# Changes to a minibinder against dephospho-CoA kinase

The target was dephospho-CoA kinase from the TACK group.

Target sequence: MKKLIVCLTGMPGSGKTVVSEVAREMGLKVYSMGDAVRKEVLRRESVLDWRSVRKTMFKLREEEGPRAVAKLVVKEMRGDEWSIAVVEGVRSLDEVEEFKSMGDVIVLAVHSSPRDRYVRMRARGREGDPKSLEELRRRDLDELSLGLGNVIALADYVIVNDSSLEDLRSRARHVIERIVGGLTREDKS

Starting binder sequence: MKNFSEKTKKAFRVQFREEARDIEREAEKILKKAKKGKFNKKKFKLLIEDVKEFVKNYKKVFGQ

Co-folded model of the target and the binder:
């Protein structure tokens, strides 16, 4: 059976983590670009703070270029047994291309309006989160300059997060079932 | 000398913007405490090192 990689993408605060949690509950392997960075930072620097992240990310990009984080995740994935996996936090088409070396790739985007994302971020109160819609807009533009908008616009599937957490979970299960079912229904395509 | 692709330079520009924001936040924390008479010289010295490293890395990516 061919391997399938679901690249999960979306703007910060869109609800991607909820979707990856649903995938995990359904028995799929889930990998995280963010977790790969944190693991590598801890491995290199023994401490996780903004200074150690800055240092590690500079070296990784210097050494490996724009696919640096995706390569860390691919290395982790090759060490595991799986047929269908989800990679959370894919932010560029270059990163999507890296995962194509492992099998078929499906891009799944989670969309939520800037206002809804801002409300969720304010409610969680994480240090470093934007403190105004204007600050969120500036950070969104940084993410878009890395190519995140291209990944979202070219996604094969989209989940809209504009309602309850329960609705988001239900929508995630439905879409993941379609993706998995599409793999086993080649005679329909 | 490093010859980075344009895609890599774009990624570095975003990274430097985030780093500058982190430096700014750290400076704001130090100044807020200083206004209350609680100046932290050790954290200020670390901030100066952050700025020096920023400039060094920026030059490494974009040249002079």

Every structure and binding outcome described here was predicted by computation, and none was measured.

## The N-terminal loop and the contacts around target W50 and R54

Round 1 introduced F4D in the binder's N-terminal loop, where F4 had rested against target E62. Predicted binding was unchanged, and F4 was kept. The aspartate only grazed target P66, which suggested that the ring's contact had contributed little.

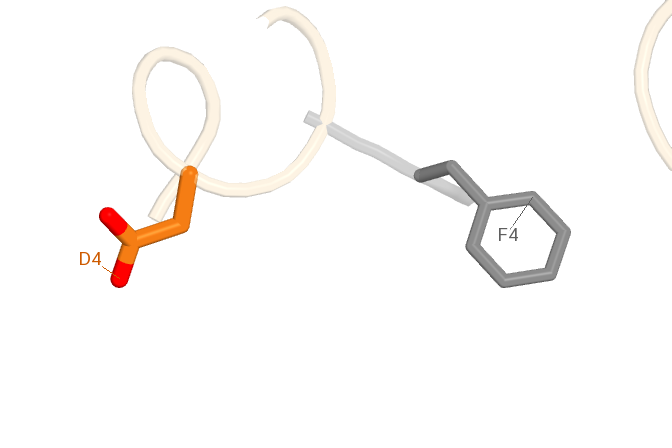
F4D, with the old binder laid onto the new pose, the old side chain gray and the new one orange; target residues, blue in the close-ups, are too distant to appear here. Only one of the repeated predictions is pictured each time, with dashes for its possible hydrogen bonds; the text follows the consensus of the predictions, so the two can differ.

Round 2 made D22N in binder helix 1, at a residue lying against target W50. Predicted binding improved, and this variant became the working design. N22 stayed against W50, while binder E26 now packed on the tryptophan and hydrogen-bonded to it. Removing a negative charge one helical turn from E26 may have let the glutamate settle there.

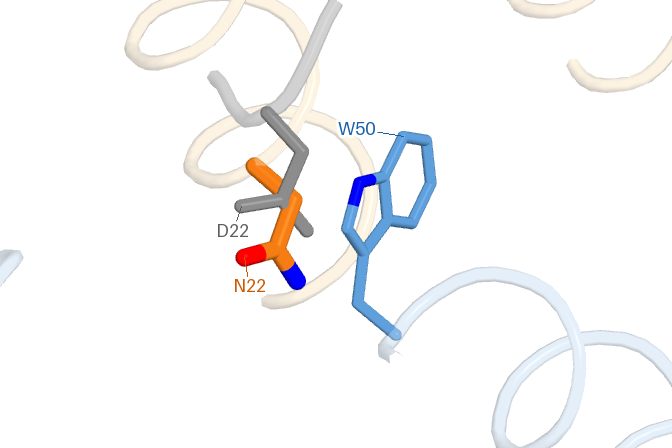
D22N beside target W50.

Round 3 combined F4H, E19Y and K60I. Binder F4 had touched target E62, E19 had formed a salt bridge with target R54, and K60, in helix 2, had lain on target F58 and paired with E62. The set reduced predicted binding and was dropped. Y19 packed on target W50 and R54 and hydrogen-bonded to the latter, but H4 found no stable partner and I60 scarcely reached F58 or E62. Binder Q15 also lost its hydrogen bond to the R54 backbone. Either this or the lost charge pairs could have been responsible.

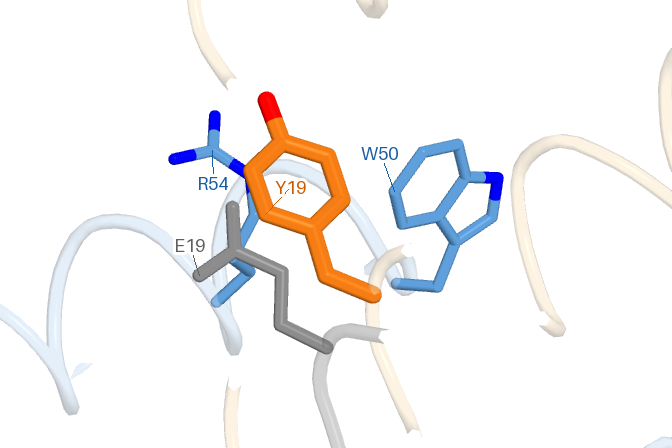
E19Y with target W50 and R54.

In round 4, Q15H was paired with E19A. Binder Q15 had hydrogen-bonded to target R61 and the backbone of target R54 while touching target M57, and E19 had paired with R54. Predicted binding was greatly reduced, and neither change was retained. The binder could not be placed reliably, so its new contacts were unknown. Histidine may have been unable to reproduce the reach of the glutamine amide, although the loss of E19 could also have mattered.

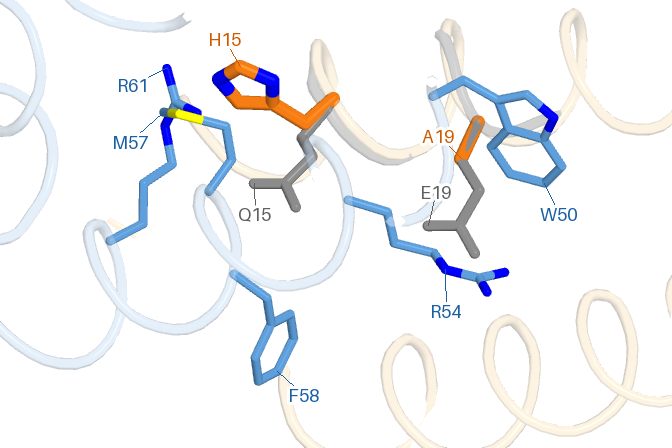
Q15H and E19A laid onto the earlier design's pose, with target W50, R54, M57, F58 and R61.

Round 5 brought together F4M, D50R and K60W. Binder D50, in helix 2, had packed on target W50 and R51 and formed salt bridges with R51 and R54; F4 had touched target E62, and K60 both F58 and E62. With predicted binding sharply reduced, the working design stood. No dependable pose emerged. An arginine facing target arginines was a plausible source of repulsion, but its effect could not be separated from the other changes.

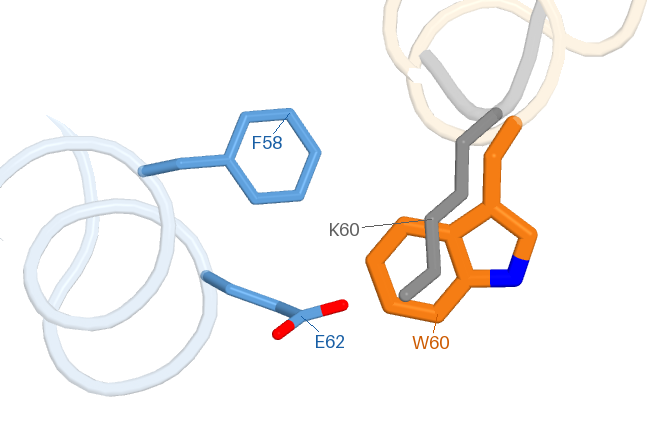
K60W laid onto the earlier design's pose, with target F58 and E62.

## Helix 1 near target R61 and the flanking contacts

Round 6 made T8L and A11I near the start of helix 1. Binder T8 had sat against target G65, and A11 against target R61 and P66. The pair improved predicted binding and entered the working design. L8 added packing on R61, and I11 reached target L146, both keeping the earlier contacts. The larger aliphatic side chains probably filled the space along the arginine's hydrocarbon stem and the adjoining loop more fully, though their separate contributions were not resolved.

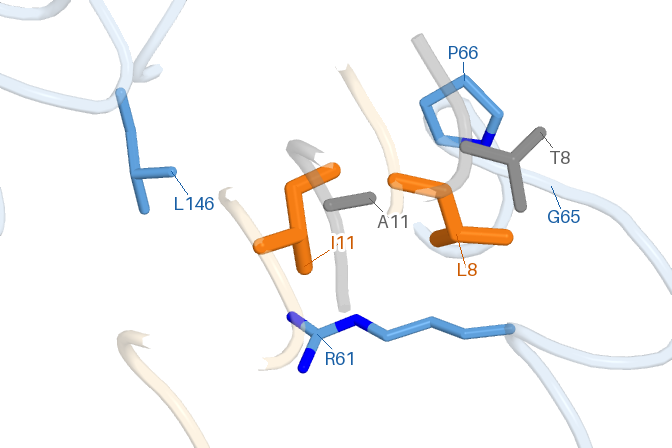
A11I and T8L with target R61, G65, P66 and L146.

Round 7 tested L8A, V14L and R21H. Binder L8 had covered target R61 and G65, V14 had touched target D142 and L146, and R21 had paired with D142 while lying near the like charge of target R139. A large reduction in predicted binding followed, and the variant was set aside. L14 kept the valine's partners, but A8 only brushed target P66, H21 had no lasting contact, and binder K7 lost its packing on target D94. Weaker packing around position 8 was one likely cause.

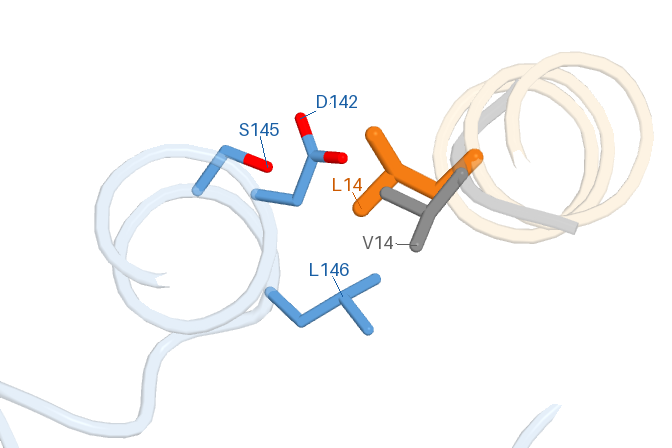
V14L with target D142, S145 and L146.

The changes in round 8 were R25M, D50S and K60F. Binder R25 had been near target R139, binder D50 had engaged target W50, R51 and R54, and K60 had spanned target F58 and E62. Predicted binding was strongly reduced, so none was kept. M25 made no consistent contact, S50 offered only a hydrogen bond to R51, and F60 packed on F58 and E62 without a charge to pair. Binder E26 also left W50. The loss of the helix 2 salt bridges probably outweighed any relief of repulsion at position 25.

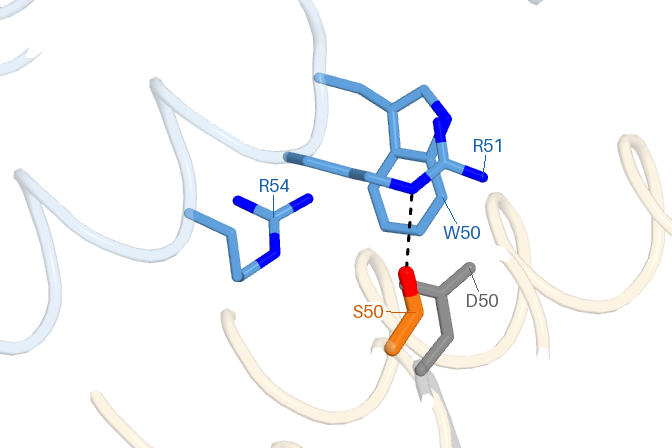
D50S with target W50, R51 and R54.

Round 9 made E26R alone, replacing the binder glutamate that packed on and hydrogen-bonded to target W50. This greatly reduced predicted binding, and E26 stayed. The model gave no trustworthy placement. Arginine cannot accept a hydrogen bond through its side chain as glutamate can, and its charge may have been unwelcome near target R51.

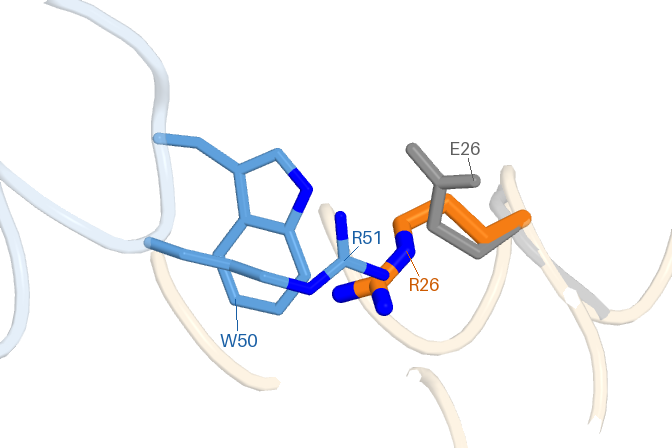
E26R laid onto the earlier design's pose, with target W50 and R51.

Round 10 combined L8F, F12Y and Q15V. Binder L8 had packed on target R61 and G65, F12 on target F58 and R61, and Q15 had hydrogen-bonded to R61 and the target R54 backbone. Predicted binding was reduced, leaving the working design as it was. Y12 kept its packing and added hydrogen bonds to R61 and the backbone of target M57 and F58. However, F8 lost G65, V15 hardly met R61, and binder I11 lost target L146. The new hydroxyl apparently could not offset these losses.

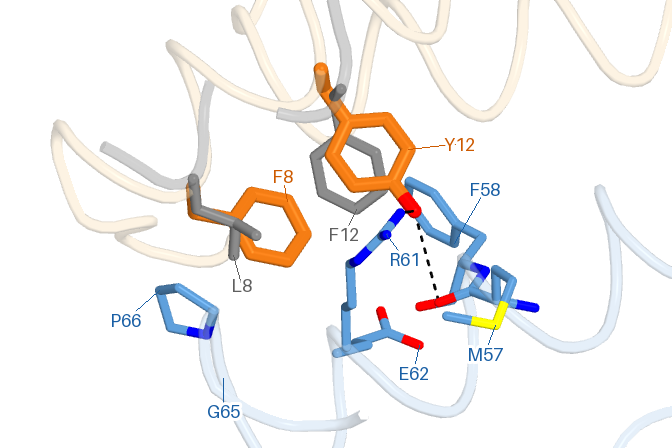
F12Y and L8F with target M57, F58, R61, E62, G65 and P66.

## The surfaces around target R54, R61 and R138

Round 11 introduced E19D, R21Y and N57D. Binder E19 had lain against target R54, R21 had paired with target D142 close to target R139, and binder N57, in helix 2, had touched target F58. Predicted binding improved, and all three were carried forward. D19 and D57 each formed a salt bridge with R54, while binder D50 gave up its own. Y21 packed on and hydrogen-bonded to target R138, and binder E18 paired with R139. A better charge match to these arginines was a possible explanation, but no single change could be credited.

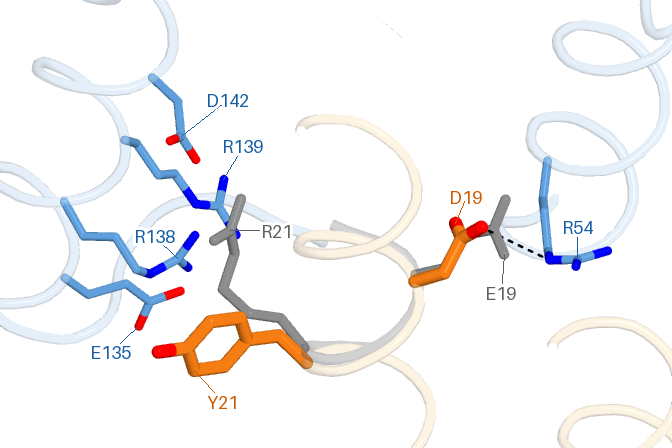
R21Y and E19D with target R54, E135, R138, R139 and D142.

Round 12 tested L8K, E18R and D19Y. Binder L8 had packed on target R61, G65 and P66, E18 had paired with target R138 and R139 despite nearby D142, and D19 had paired with target R54. The variant was discarded because predicted binding was greatly reduced. K8 exchanged the packing for a hydrogen bond to the target E62 backbone, R18 turned to target E143, and Y19 packed on R54 and hydrogen-bonded to its backbone. Losing the leucine's fit while adding positive charge against an arginine-rich surface may have been costly.

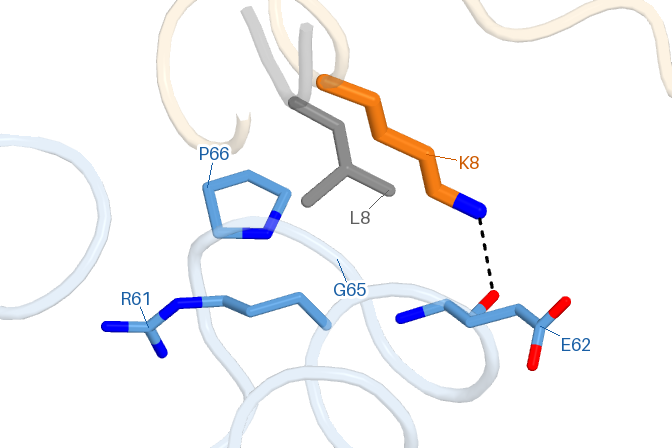
L8K with target R61, E62, G65 and P66.

Round 13 reverted a single position with Y21R, removing the tyrosine that packed on and hydrogen-bonded to target R138. Predicted binding was essentially unchanged, and Y21 remained. R21 paired with target D142 and packed on target R139 despite their shared charge. The two arrangements seemed comparable, implying that the gain in round 11 owed more to E19D, N57D or both.

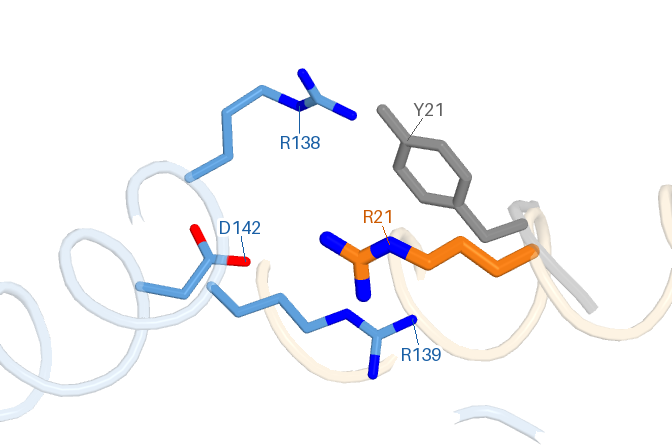
Y21R with target R138, R139 and D142.

In round 14, D19W replaced a binder aspartate that lay against target R54 and formed a salt bridge with it. The swap left predicted binding unchanged and was not adopted. W19 packed on both R54 and target F58. This broader contact may have compensated for the lost charge pair, so an acid at position 19 was apparently dispensable in this design.

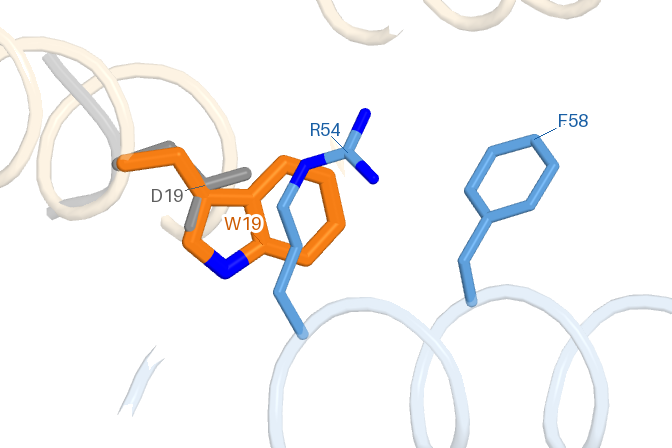
D19W with target R54 and F58.

Round 15 paired L8F with Q15K. Binder L8 had fitted against target R61, G65 and P66, and Q15 had hydrogen-bonded to R61 and the target R54 backbone. Predicted binding was markedly reduced, and both changes were dropped. F8 lay on target F58, R61 and E62, away from the loop, and binder K7 and I11 also lost P66. K15 placed a positive charge beside R61 without the glutamine's hydrogen bonds. Repulsion and lost loop packing probably both contributed.

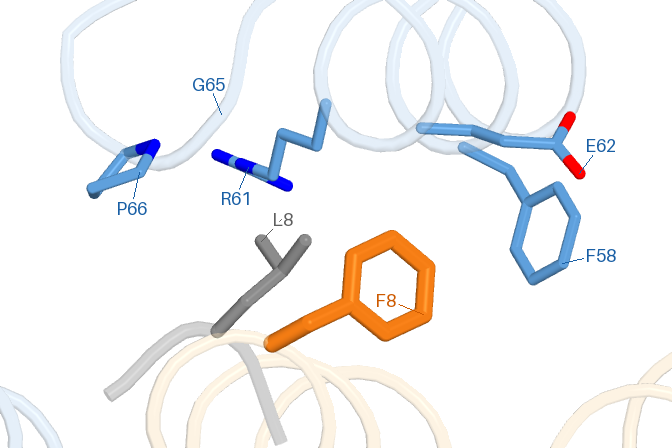
L8F with target F58, R61, E62, G65 and P66.

Round 16 made Y21F and D50E. Binder Y21 had packed on and hydrogen-bonded to target R138, while binder D50 had packed on target W50 and R51 and paired with R51. These conservative changes reduced predicted binding and were not kept. F21 retained the packing without the hydrogen bond. E50 kept the aspartate's contacts and also paired with target R54, but binder D19 lost its salt bridge to R54, E26 its hydrogen bond to W50, and L46 its contact with R51. The longer acid may have disturbed its neighbors, although the missing hydroxyl could not be excluded.

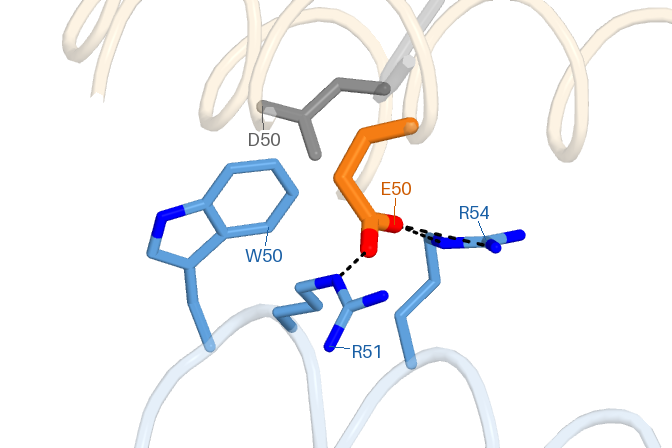
D50E with target W50, R51 and R54.

Round 17 introduced E18A, removing a binder glutamate that paired with target R138 and R139 but sat near the like charge of target D142. Predicted binding was unchanged, so E18 was retained. A18 had no persistent target contact. Attraction and repulsion at this position may have roughly cancelled.

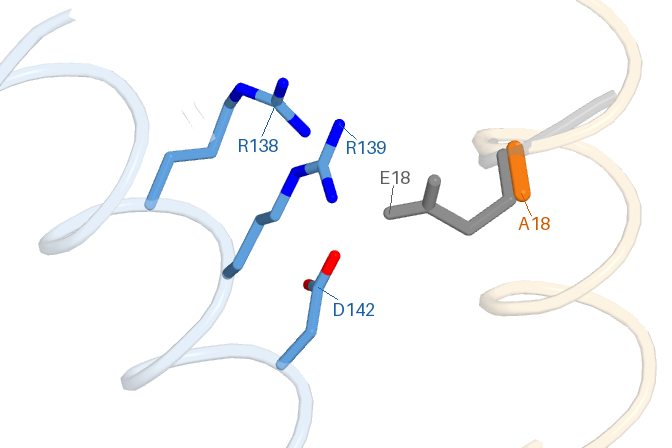
E18A with target R138, R139 and D142.

## What the predictions favor against this target

The best design was the one from round 11, carrying T8L, A11I, E19D, R21Y, D22N and N57D. Its predicted binding was greatly improved over the start, and its interface was modelled with confidence.

Final binder sequence: MKNFSEKLKKIFRVQFREDAYNIEREAEKILKKAKKGKFNKKKFKLLIEDVKEFVKDYKKVFGQ

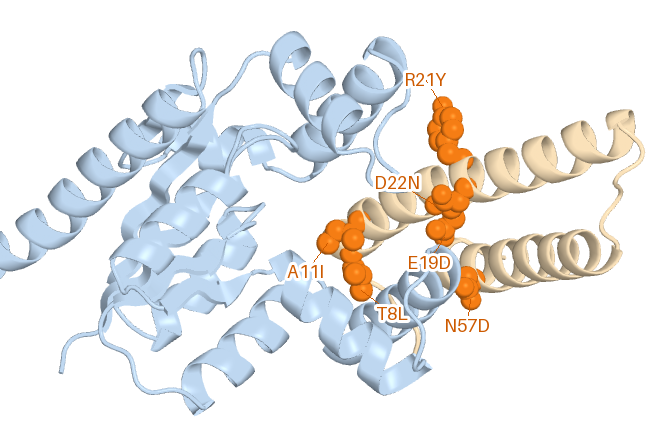
The final complex, with the target pale blue, the binder pale orange and the side chains that differ from the start as orange spheres.

The predictions favored aliphatic bulk, as in binder L8 and I11, against target R61 and the G65–P66 loop, with Q15 hydrogen-bonding to R61 and the R54 backbone. Every variant that replaced L8 or Q15 had reduced predicted binding, though always alongside other changes. Binder F12, F16 and V61 covered target F58, but their importance was not tested individually.

Around target W50, R51 and R54, the predictions favored neutral N22 beside a hydrogen-bond acceptor at E26, both supported by single changes. Aspartates at binder positions 50 and 57 and a lysine at 60, pairing with target E62, were supported only by grouped changes. There was more latitude at binder positions 4, 18, 19 and 21, which tolerated aspartate, alanine, tryptophan and arginine, respectively. The predictions argued most directly against arginine at position 26, and more tentatively against positive charge at 8, 15 or 50 and against shrinking L8 or replacing it with a ring.